Fitting a helical minibinder to a MIP18 family-like domain

This site on the MIP18 family-like domain-containing protein poses a problem of mixed chemistry. One stretch sets glutamates beside leucines, another mixes lysines and threonines with nonpolar side chains, and a binder has to cover the greasy atoms without stranding the charges next to them. The starting point is a 79-residue minibinder that lays two helices across this surface.

Target sequence: MSEEIAVDSQELGEKIVTVLKTIYDPEIPVDIYELGLIYDVFVNEENEVKILMTLTSPNCPVAESLPAEVEEKVKSLDLVSDAEVEITFDPPWTQDLMSEEAKLELGLL

Starting binder sequence: PSPEELAMYQREYAFLKGIFRMLKRMLLPLYEALVKAGAAGDKKGKKEAKKLKREIDAIERPKNMVLRMKREGKELMNQ

Predicted structure:
């Protein structure tokens, strides 16, 4: 693996995290990254991104729009050739998945 | 801990929470600007992104310090 590929992967990962920090859950006013909705991010050698994420409940009224927003914003990055979001509830989301930052922001810490 | 000590920790927690929320509010528009600069992909966008990263670091550093102070204060309360 070349130095250029390693640098691009780290830079791309940082950009993806920054994007995720701009996307908010409509019911819990915390960004989806700190809320713990992102289970995994996969990036291949062609800079195709797959995001494994969940929702705070299976009955979330924005179950279709939130994954679409994630996909669109991640795909907008100049280094990203394609982006795909997969929703899972295994494991189901619980409040324990929130970062300490999210808990402090919500007054739960 | 005494009732007075618990009240003091609660006031400190409320203060730290307020500072943390203010710093987070400052960060959001910078994150959004950084995303926009990264989407451009040109030389201007890369120069702007470097500037924004420095501004973000300057706010994230005290934000992370506040988080650490809250974590350490909670541990002392739970002893």
């Amino acid at each position: 693996m070349s130095e250029e590929i390693a640098v691009d992967s780290q830079e791309l990962g940082e950009k993806i995290v920054t994007v995720l920090k701009t996307i908010y859950d409509p019911e819990i006013p915390v960004d989806i990254y700190e809320l713990g909705l992102i289970y995994d991010v996969f990036v291949n050698e062609e800079n195709e991104v797959k995001i494994l994420m969940t929702l705070t409940s299976p009955n979330c009224p924005v179950a279709e729009s939130l994954p679409a927003e994630v996909e669109e914003k991640v795909k907008s990055l100049d280094l990203v050739s394609d982006a795909e979001v997969e929703i899972t509830f295994d494991p189901p989301w619980t409040q324990d998945l929130m970062s300490e930052e999210a808990k402090l922001e919500l007054g739960l810490l | 801990p005494s009732p007075e000590e618990l009240a003091m920790y609660q006031r400190e927690y409320a203060f730290l929470k307020g500072i943390f929320r203010m710093l987070k509010r400052m960060l959001l528009p910078l994150y959004e600007a950084l995303v926009k600069a990264g989407a451009a992909g040109d030389k201007k966008g890369k120069k702007e992104a470097k500037k924004l990263k420095r501004e973000i670091d300057a706010i994230e550093r005290p934000k992370n310090m506040v988080l650490r102070m809250k974590r350490e204060g909670k541990e002392l309360m739970n002893q």

Every complex described here is a computed model, and every binding outcome is a prediction drawn from such models, with nothing measured. Each mutant is compared with the reference, meaning the best design up to that point. Substitutions are always in the binder, and target residues are labelled as such.

1. L67K puts a lysine on the second helix, where the leucine lies against target E100, E101 and L104. Predicted affinity falls sharply, and the starting design remains the reference. The mutant has no reliably modelled binding mode. A positive charge might seem suited to the glutamates, but the leucine probably matters as a nonpolar cover for their carbon stems and for target L104.

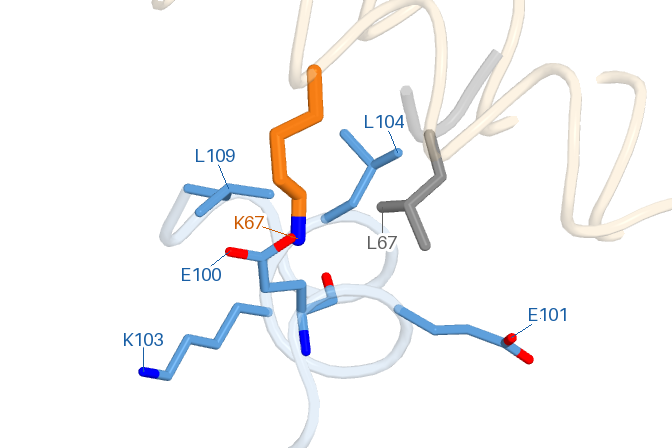
L67K overlaid on the earlier pose near target E100, E101, K103, L104 and L109, with the old side chain gray, the new one orange and target residues blue. In every panel, a dashed line is a polar contact in that particular model; the text follows the consensus of the predictions, so the two can differ.

2. Q10R+K74I changes a glutamine with no consistent target contact and a lysine that only grazes target L109. The pair scores far below the reference and is dropped. The binder can no longer be placed with confidence, which the sparse contacts of these positions do not explain.

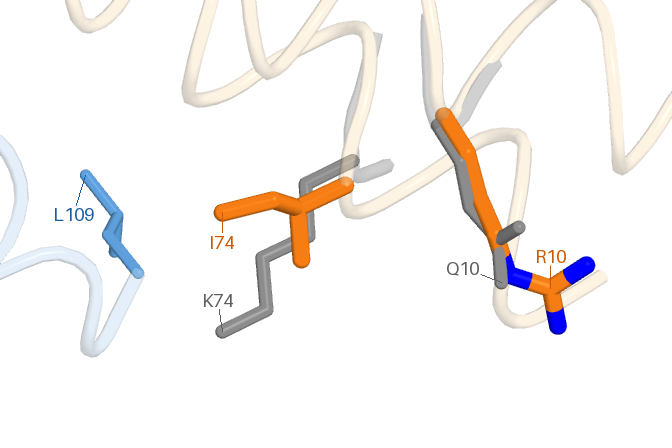
Q10R+K74I superimposed on the earlier pose, with target L109.

3. G38Y adds an aromatic ring late in the first helix, where glycine just brushes target K15 and D78. The substitution is predicted to boost binding, and this mutant becomes the reference. The tyrosine rests against target K15, T18 and L77. It likely fills space that glycine leaves empty, covering the lysine's aliphatic stem and the nearby methyl groups.

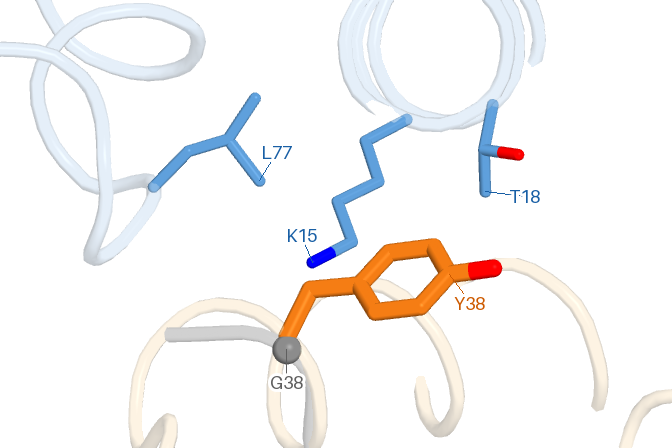
G38Y with target K15, T18 and L77.

4. R21M+L67I replaces an arginine that hydrogen-bonds to the backbone of target E105, along with the leucine over target E100, E101 and L104. Predicted affinity falls steeply, so neither is kept. No convincing complex emerges. Methionine cannot donate the arginine's hydrogen bond, and isoleucine branches closer to the backbone than leucine does, so either could be responsible.

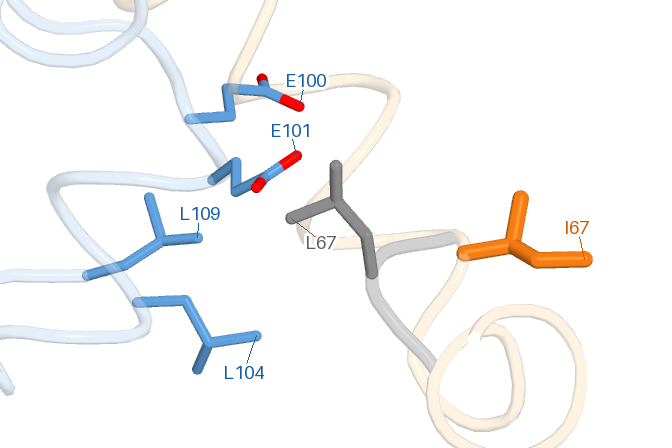
L67I placed on the earlier pose beside target E100, E101, L104 and L109.

5. L67F exchanges that same leucine, in contact with target E100, E101 and L104, for an aromatic residue. The mutant scores far below the reference and is set aside. Its position on the target is uncertain. Since phenylalanine fares badly just as lysine does, hydrophobicity alone seems insufficient here, and size and shape probably count too.

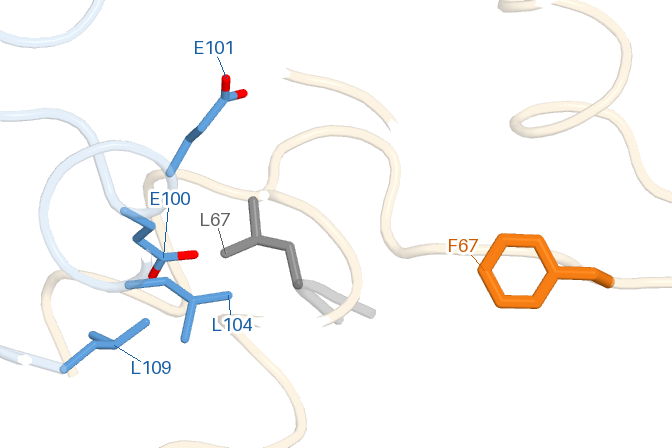
L67F overlaid on the earlier pose, with target E100, E101, L104 and L109.

6. R21N+Y38D shortens both the arginine bonded to the backbone of target E105 and the tyrosine lying on target K15, T18 and L77. Together they are predicted to diminish binding greatly, and the reference stands. The model settles on no clear arrangement. Asparagine may lack the necessary reach, while aspartate offers little surface for packing, but the effects cannot be separated.

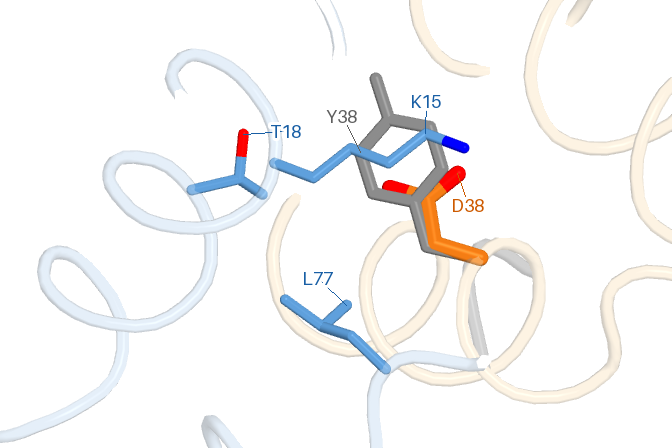
Y38D beside target K15, T18 and L77.

7. F20W+L28Q+E32A alters three residues of the first helix. Binder F20 contacts target E101 and L104, binder L28 meets target Y24, and binder E32 touches target T22 while pairing with target K73. Predicted affinity falls a long way, and all three are discarded. The tryptophan extends to target E105, but the glutamine and alanine hardly reach target Y24 and T22. Binder K70 gains contact with target L104, whereas binder K24 loses its salt bridge to target D31 and, like binder L67, its packing against target E101. The cost plausibly comes from this widespread loosening.

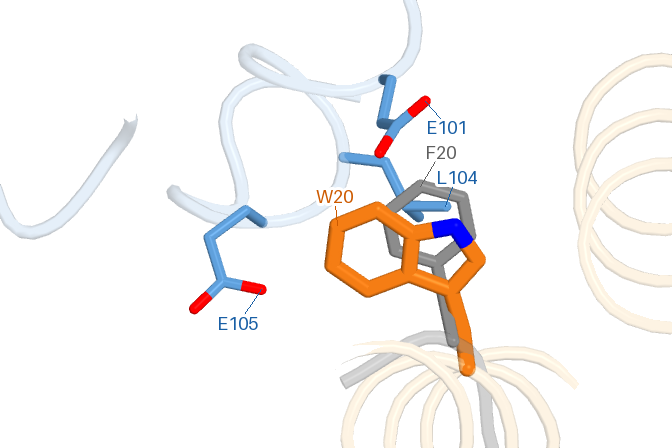
F20W with target E101, L104 and E105.

8. L28V+Y38H trims the leucine against target Y24 and puts a smaller ring in place of the tyrosine on target K15, T18 and L77. This mutant scores far below the reference and goes no further. With no trustworthy complex to inspect, one can only infer that valine falls short, that histidine is too small and polar, or both.

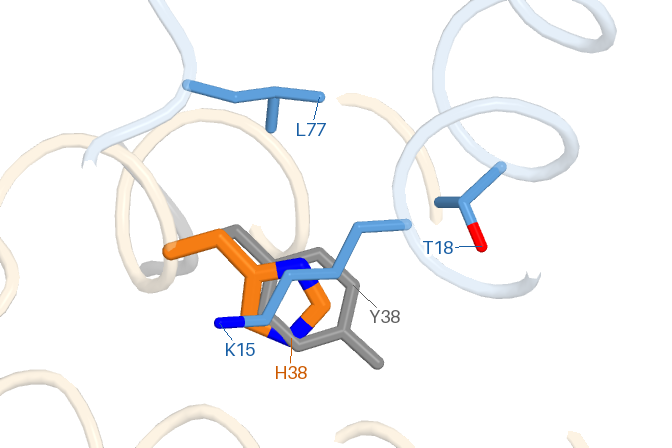
Y38H near target K15, T18 and L77.

9. F20I+Y38D exchanges two aromatic residues, the first touching target E101 and L104 and the second target K15, T18 and L77. The combination is predicted to diminish binding severely and is not retained. Its docking is unresolved. Any attraction between aspartate and target K15 apparently fails to compensate, although the isoleucine may share the blame.

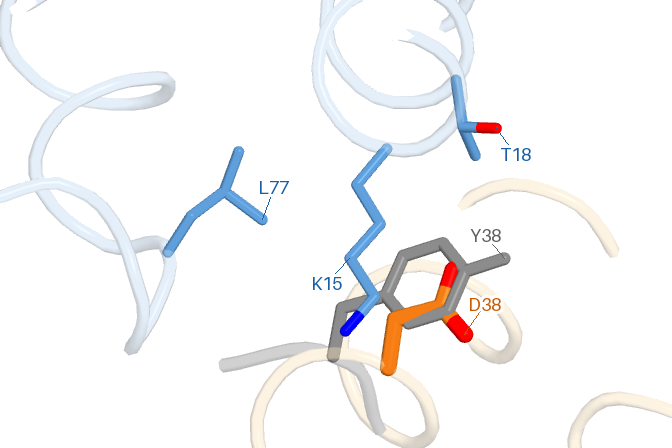
Y38D shown with target K15, T18 and L77.

10. K24T places threonine where lysine forms salt bridges with target D31, E101 and E105. Predicted affinity falls sharply, so the lysine stays. The mutant finds no well-defined seat on the target. Threonine is short and neutral, and it presumably leaves this cluster of carboxylates without an important countercharge.

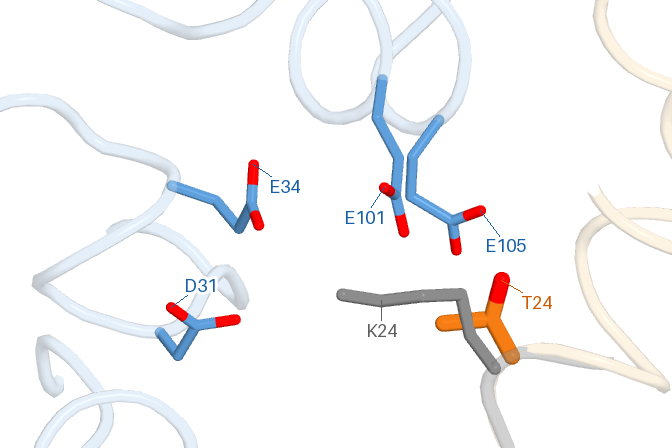
K24T among target D31, E34, E101 and E105.

11. K17Q+E32Q+K74V removes three charges. Binder K17 leans on target L104, binder E32 contacts target T22 and K73, and binder K74 skims target L109. The mutant scores above the reference and takes its place. Binder Q17 now hydrogen-bonds to the backbone of target E105, Q32 keeps target T22 without the salt bridge, and V74 nestles against target L109. Binder K70 also gains a hydrogen bond to the backbone of target L104, while binder Y13 and F20 lose their packing on that leucine and binder Y31 leaves target T18. The new contacts seem to outweigh the losses, though no single substitution can take the credit.

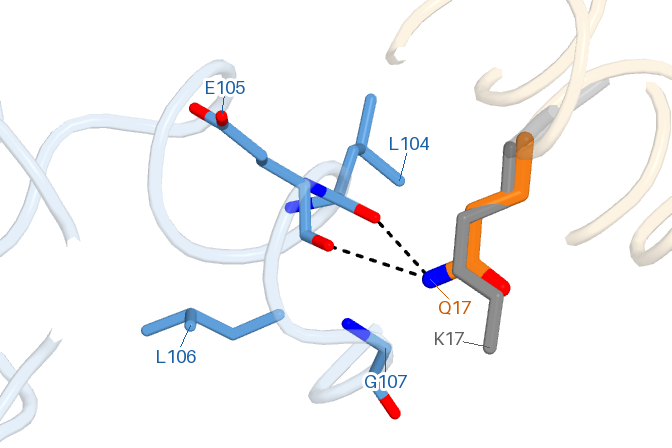
K17Q alongside target L104, E105, L106 and G107.

12. F20L substitutes leucine for the ring that now sits against target E101 and E105. Predicted affinity is essentially unchanged, and the reference keeps its phenylalanine. The leucine holds only target E105, while binder Y13 picks up target L104 and G107. These shifts may cancel, and they suggest that an aromatic ring is dispensable at position 20.

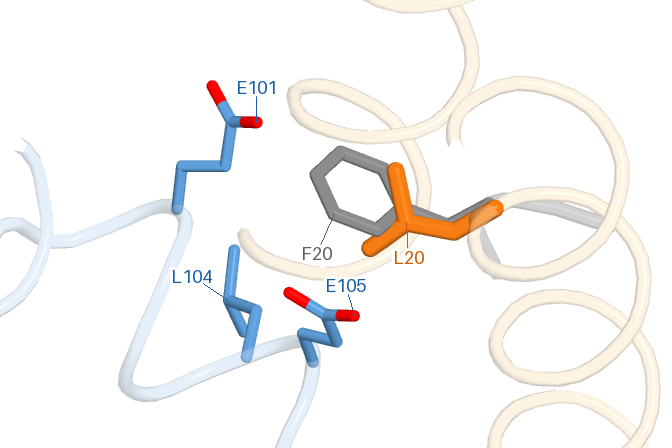
F20L with target E101, L104 and E105.

13. R21Y+K70L+R71N replaces three basic residues. Binder R21 and K70 donate hydrogen bonds to the backbone of target E105 and L104 respectively, and binder R71 pairs with target E100. The set scores far below the reference and is rejected. Tyrosine and leucine still touch their partners but make neither hydrogen bond, and asparagine scarcely reaches target E100 or L109. Binder Q17 and F20 also let go of target E105, as binder V74 does of target L109. The combined loss of polar anchoring is a likely cause.

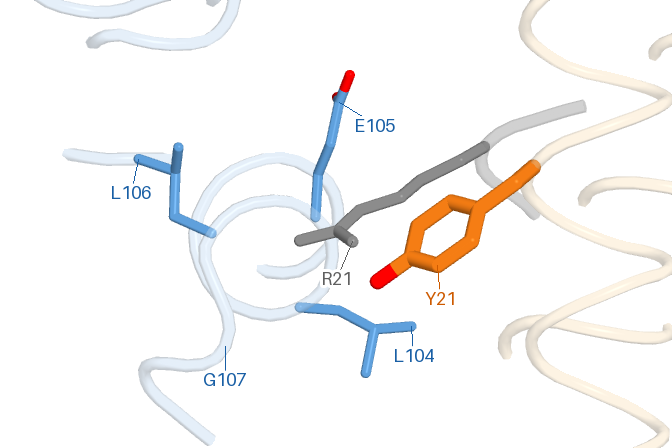
R21Y next to target L104, E105, L106 and G107.

14. Q32M+Y38T changes the glutamine on target T22 and the tyrosine spanning target K15, T18 and L77. Predicted affinity falls heavily, leaving the reference as it is. No dependable geometry results. Threonine is probably too short to cover the tyrosine's patch, but methionine's contribution is unknown.

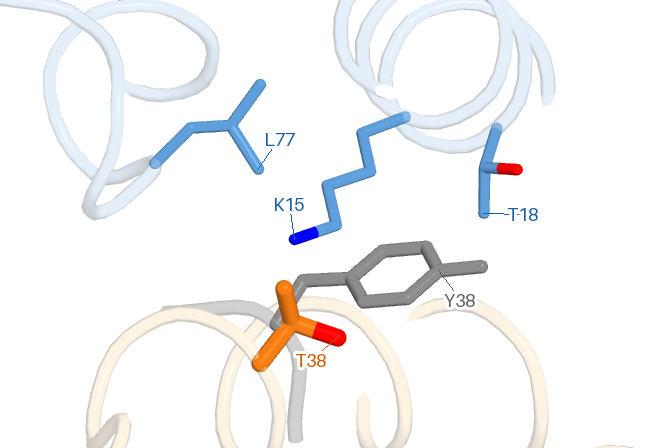
Y38T with target K15, T18 and L77.

15. Y38R offers target K15, T18 and L77 a long cationic side chain in place of the ring. It is predicted to diminish binding greatly, and tyrosine is retained. The modelled complex loses its definition. Length alone appears to be no replacement for a broad, neutral ring, and the added charge may repel target K15.

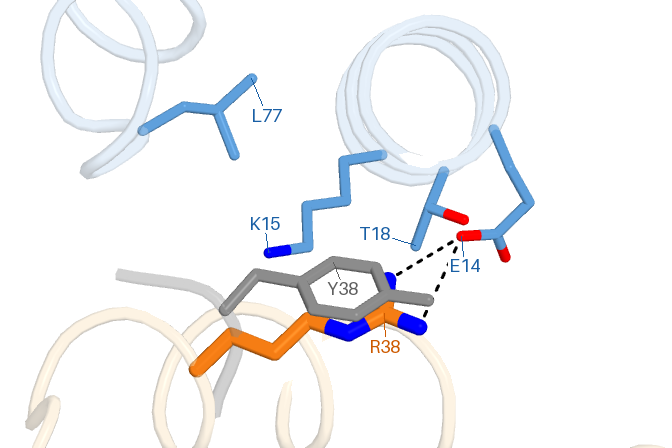
Y38R near target E14, K15, T18 and L77.

16. G41Y puts a ring in the loop between the helices, where glycine makes glancing contact with target D78. The mutant scores below the reference and is not carried forward. The tyrosine does lie against target D78, so the contacts alone do not explain the result. Covering a carboxylate may cost hydration, or the loop may need glycine's backbone freedom.

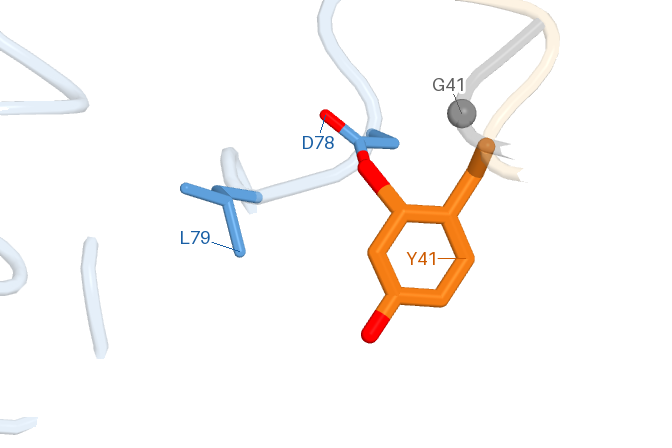
G41Y beside target D78 and L79.

17. K70M replaces a lysine that both rests on target L104 and hydrogen-bonds to its backbone. Predicted affinity rises, making this the new reference. Methionine keeps the packing and gives up the hydrogen bond. Binder Y13 returns to target L104, while binder K24 loses its salt bridge to target E101. A more nonpolar enclosure around the target leucine is plausibly worth more than the polar contacts surrendered.

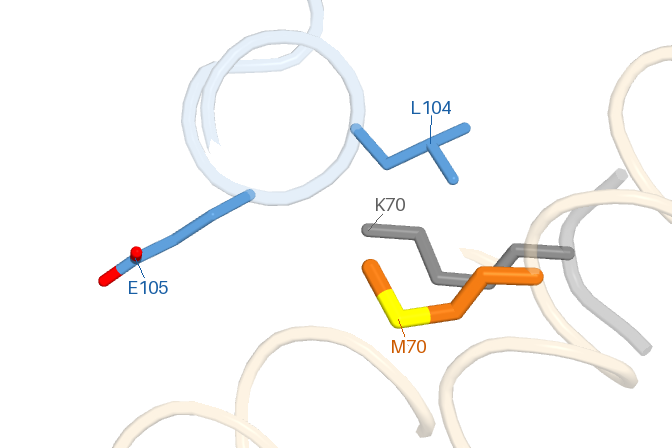
K70M with target L104 and E105.

18. F20L+K36E combines a change to the phenylalanine on target E101 and E105 with a charge reversal at a position that makes no lasting target contact. The pair is predicted to boost binding, and both enter the reference. Leucine touches target E105, the new glutamate stays clear of the target, and binder K24 regains its salt bridge to target E101. F20L alone is neutral in mutant 12, which hints at an indirect electrostatic or helix-stabilizing effect of K36E. That comparison lacks K70M, however, so the credit remains uncertain.

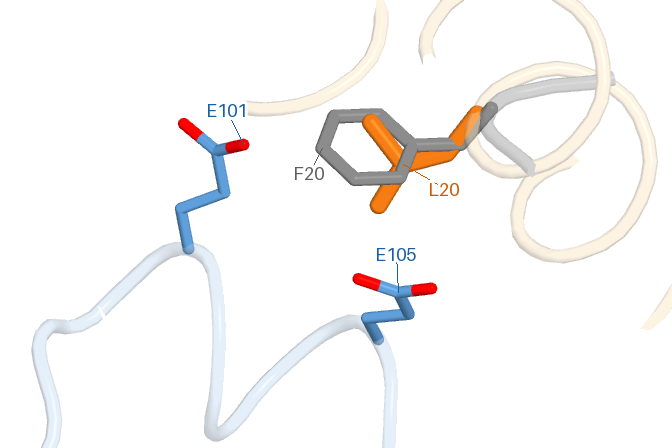
F20L against target E101 and E105.

19. Q17F+L67V exchanges the glutamine bonded to the backbone of target E105 and the leucine lying on target E101 and L104. The mutant scores below the reference, and neither substitution is kept. Phenylalanine touches target E105 without a hydrogen bond, valine no longer reaches target L104, and binder R21 loses its hold on target E105. A new hydrogen bond from binder Y31 to target K21, and packing of binder K63 against target E101, apparently do not repay those losses.

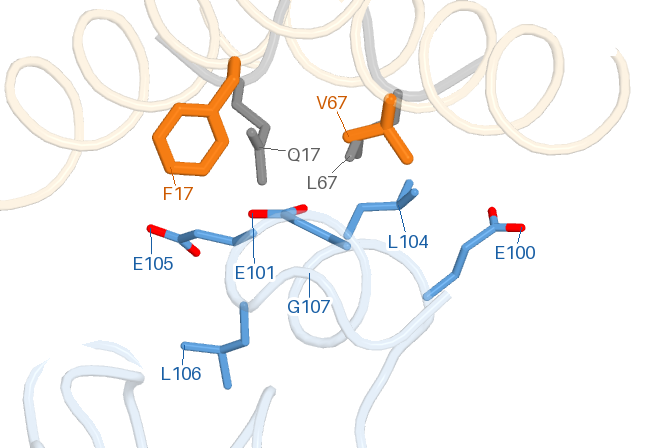
Q17F+L67V with target E100, E101, L104, E105, L106 and G107.

The best design overall is mutant 18, which carries K17Q+F20L+E32Q+K36E+G38Y+K70M+K74V. It scores far above the starting design, and its interface is modelled with confidence.

Final binder sequence: PSPEELAMYQREYAFLQGILRMLKRMLLPLYQALVEAYAAGDKKGKKEAKKLKREIDAIERPKNMVLRMMREGVELMNQ

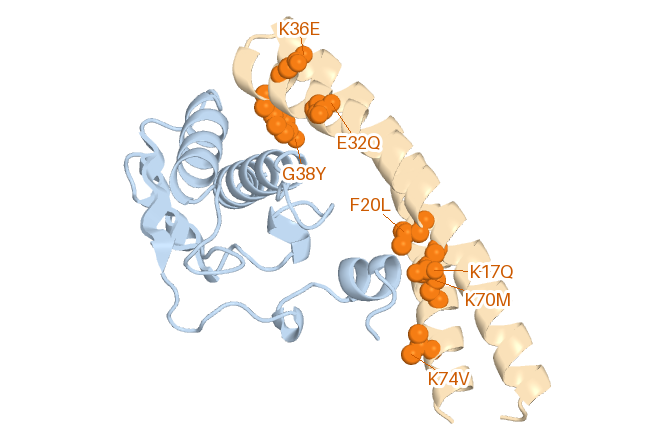
The whole final complex, with the target pale blue, the binder pale orange and side chains that differ from the start as orange spheres.

Around the target's acidic stretch, the predictions favor long polar side chains with definite partners. The clearest case is binder K24, which bridges target E101 and E105. Binder K63 and R71 pair with target E101 and E100, and binder Q17 and R21 donate hydrogen bonds to the backbone of target E105, although none of these four is tested alone.

Beside those charges, the predictions favor closely fitted nonpolar packing. Target L104 is best served by binder L67 and M70, with Y13 alongside, while binder V74 covers target L109 and position 20 accepts leucine or phenylalanine. At the other end of the site, binder position 38 prefers tyrosine over target K15, T18 and L77. Between the two regions, binder L28, Y31, Q32, L34 and V35 form an uncharged face against the target stretch from T18 to Y24.

The changes to avoid in the binder are a short neutral residue at 24, lysine or an aromatic ring at 67, arginine at 38 and a bulky replacement for the loop glycine at 41. Beta-branched residues at 67, smaller polar residues at 38 and replacements for R21 or L28 also look unfavorable, though that evidence comes only from combined substitutions.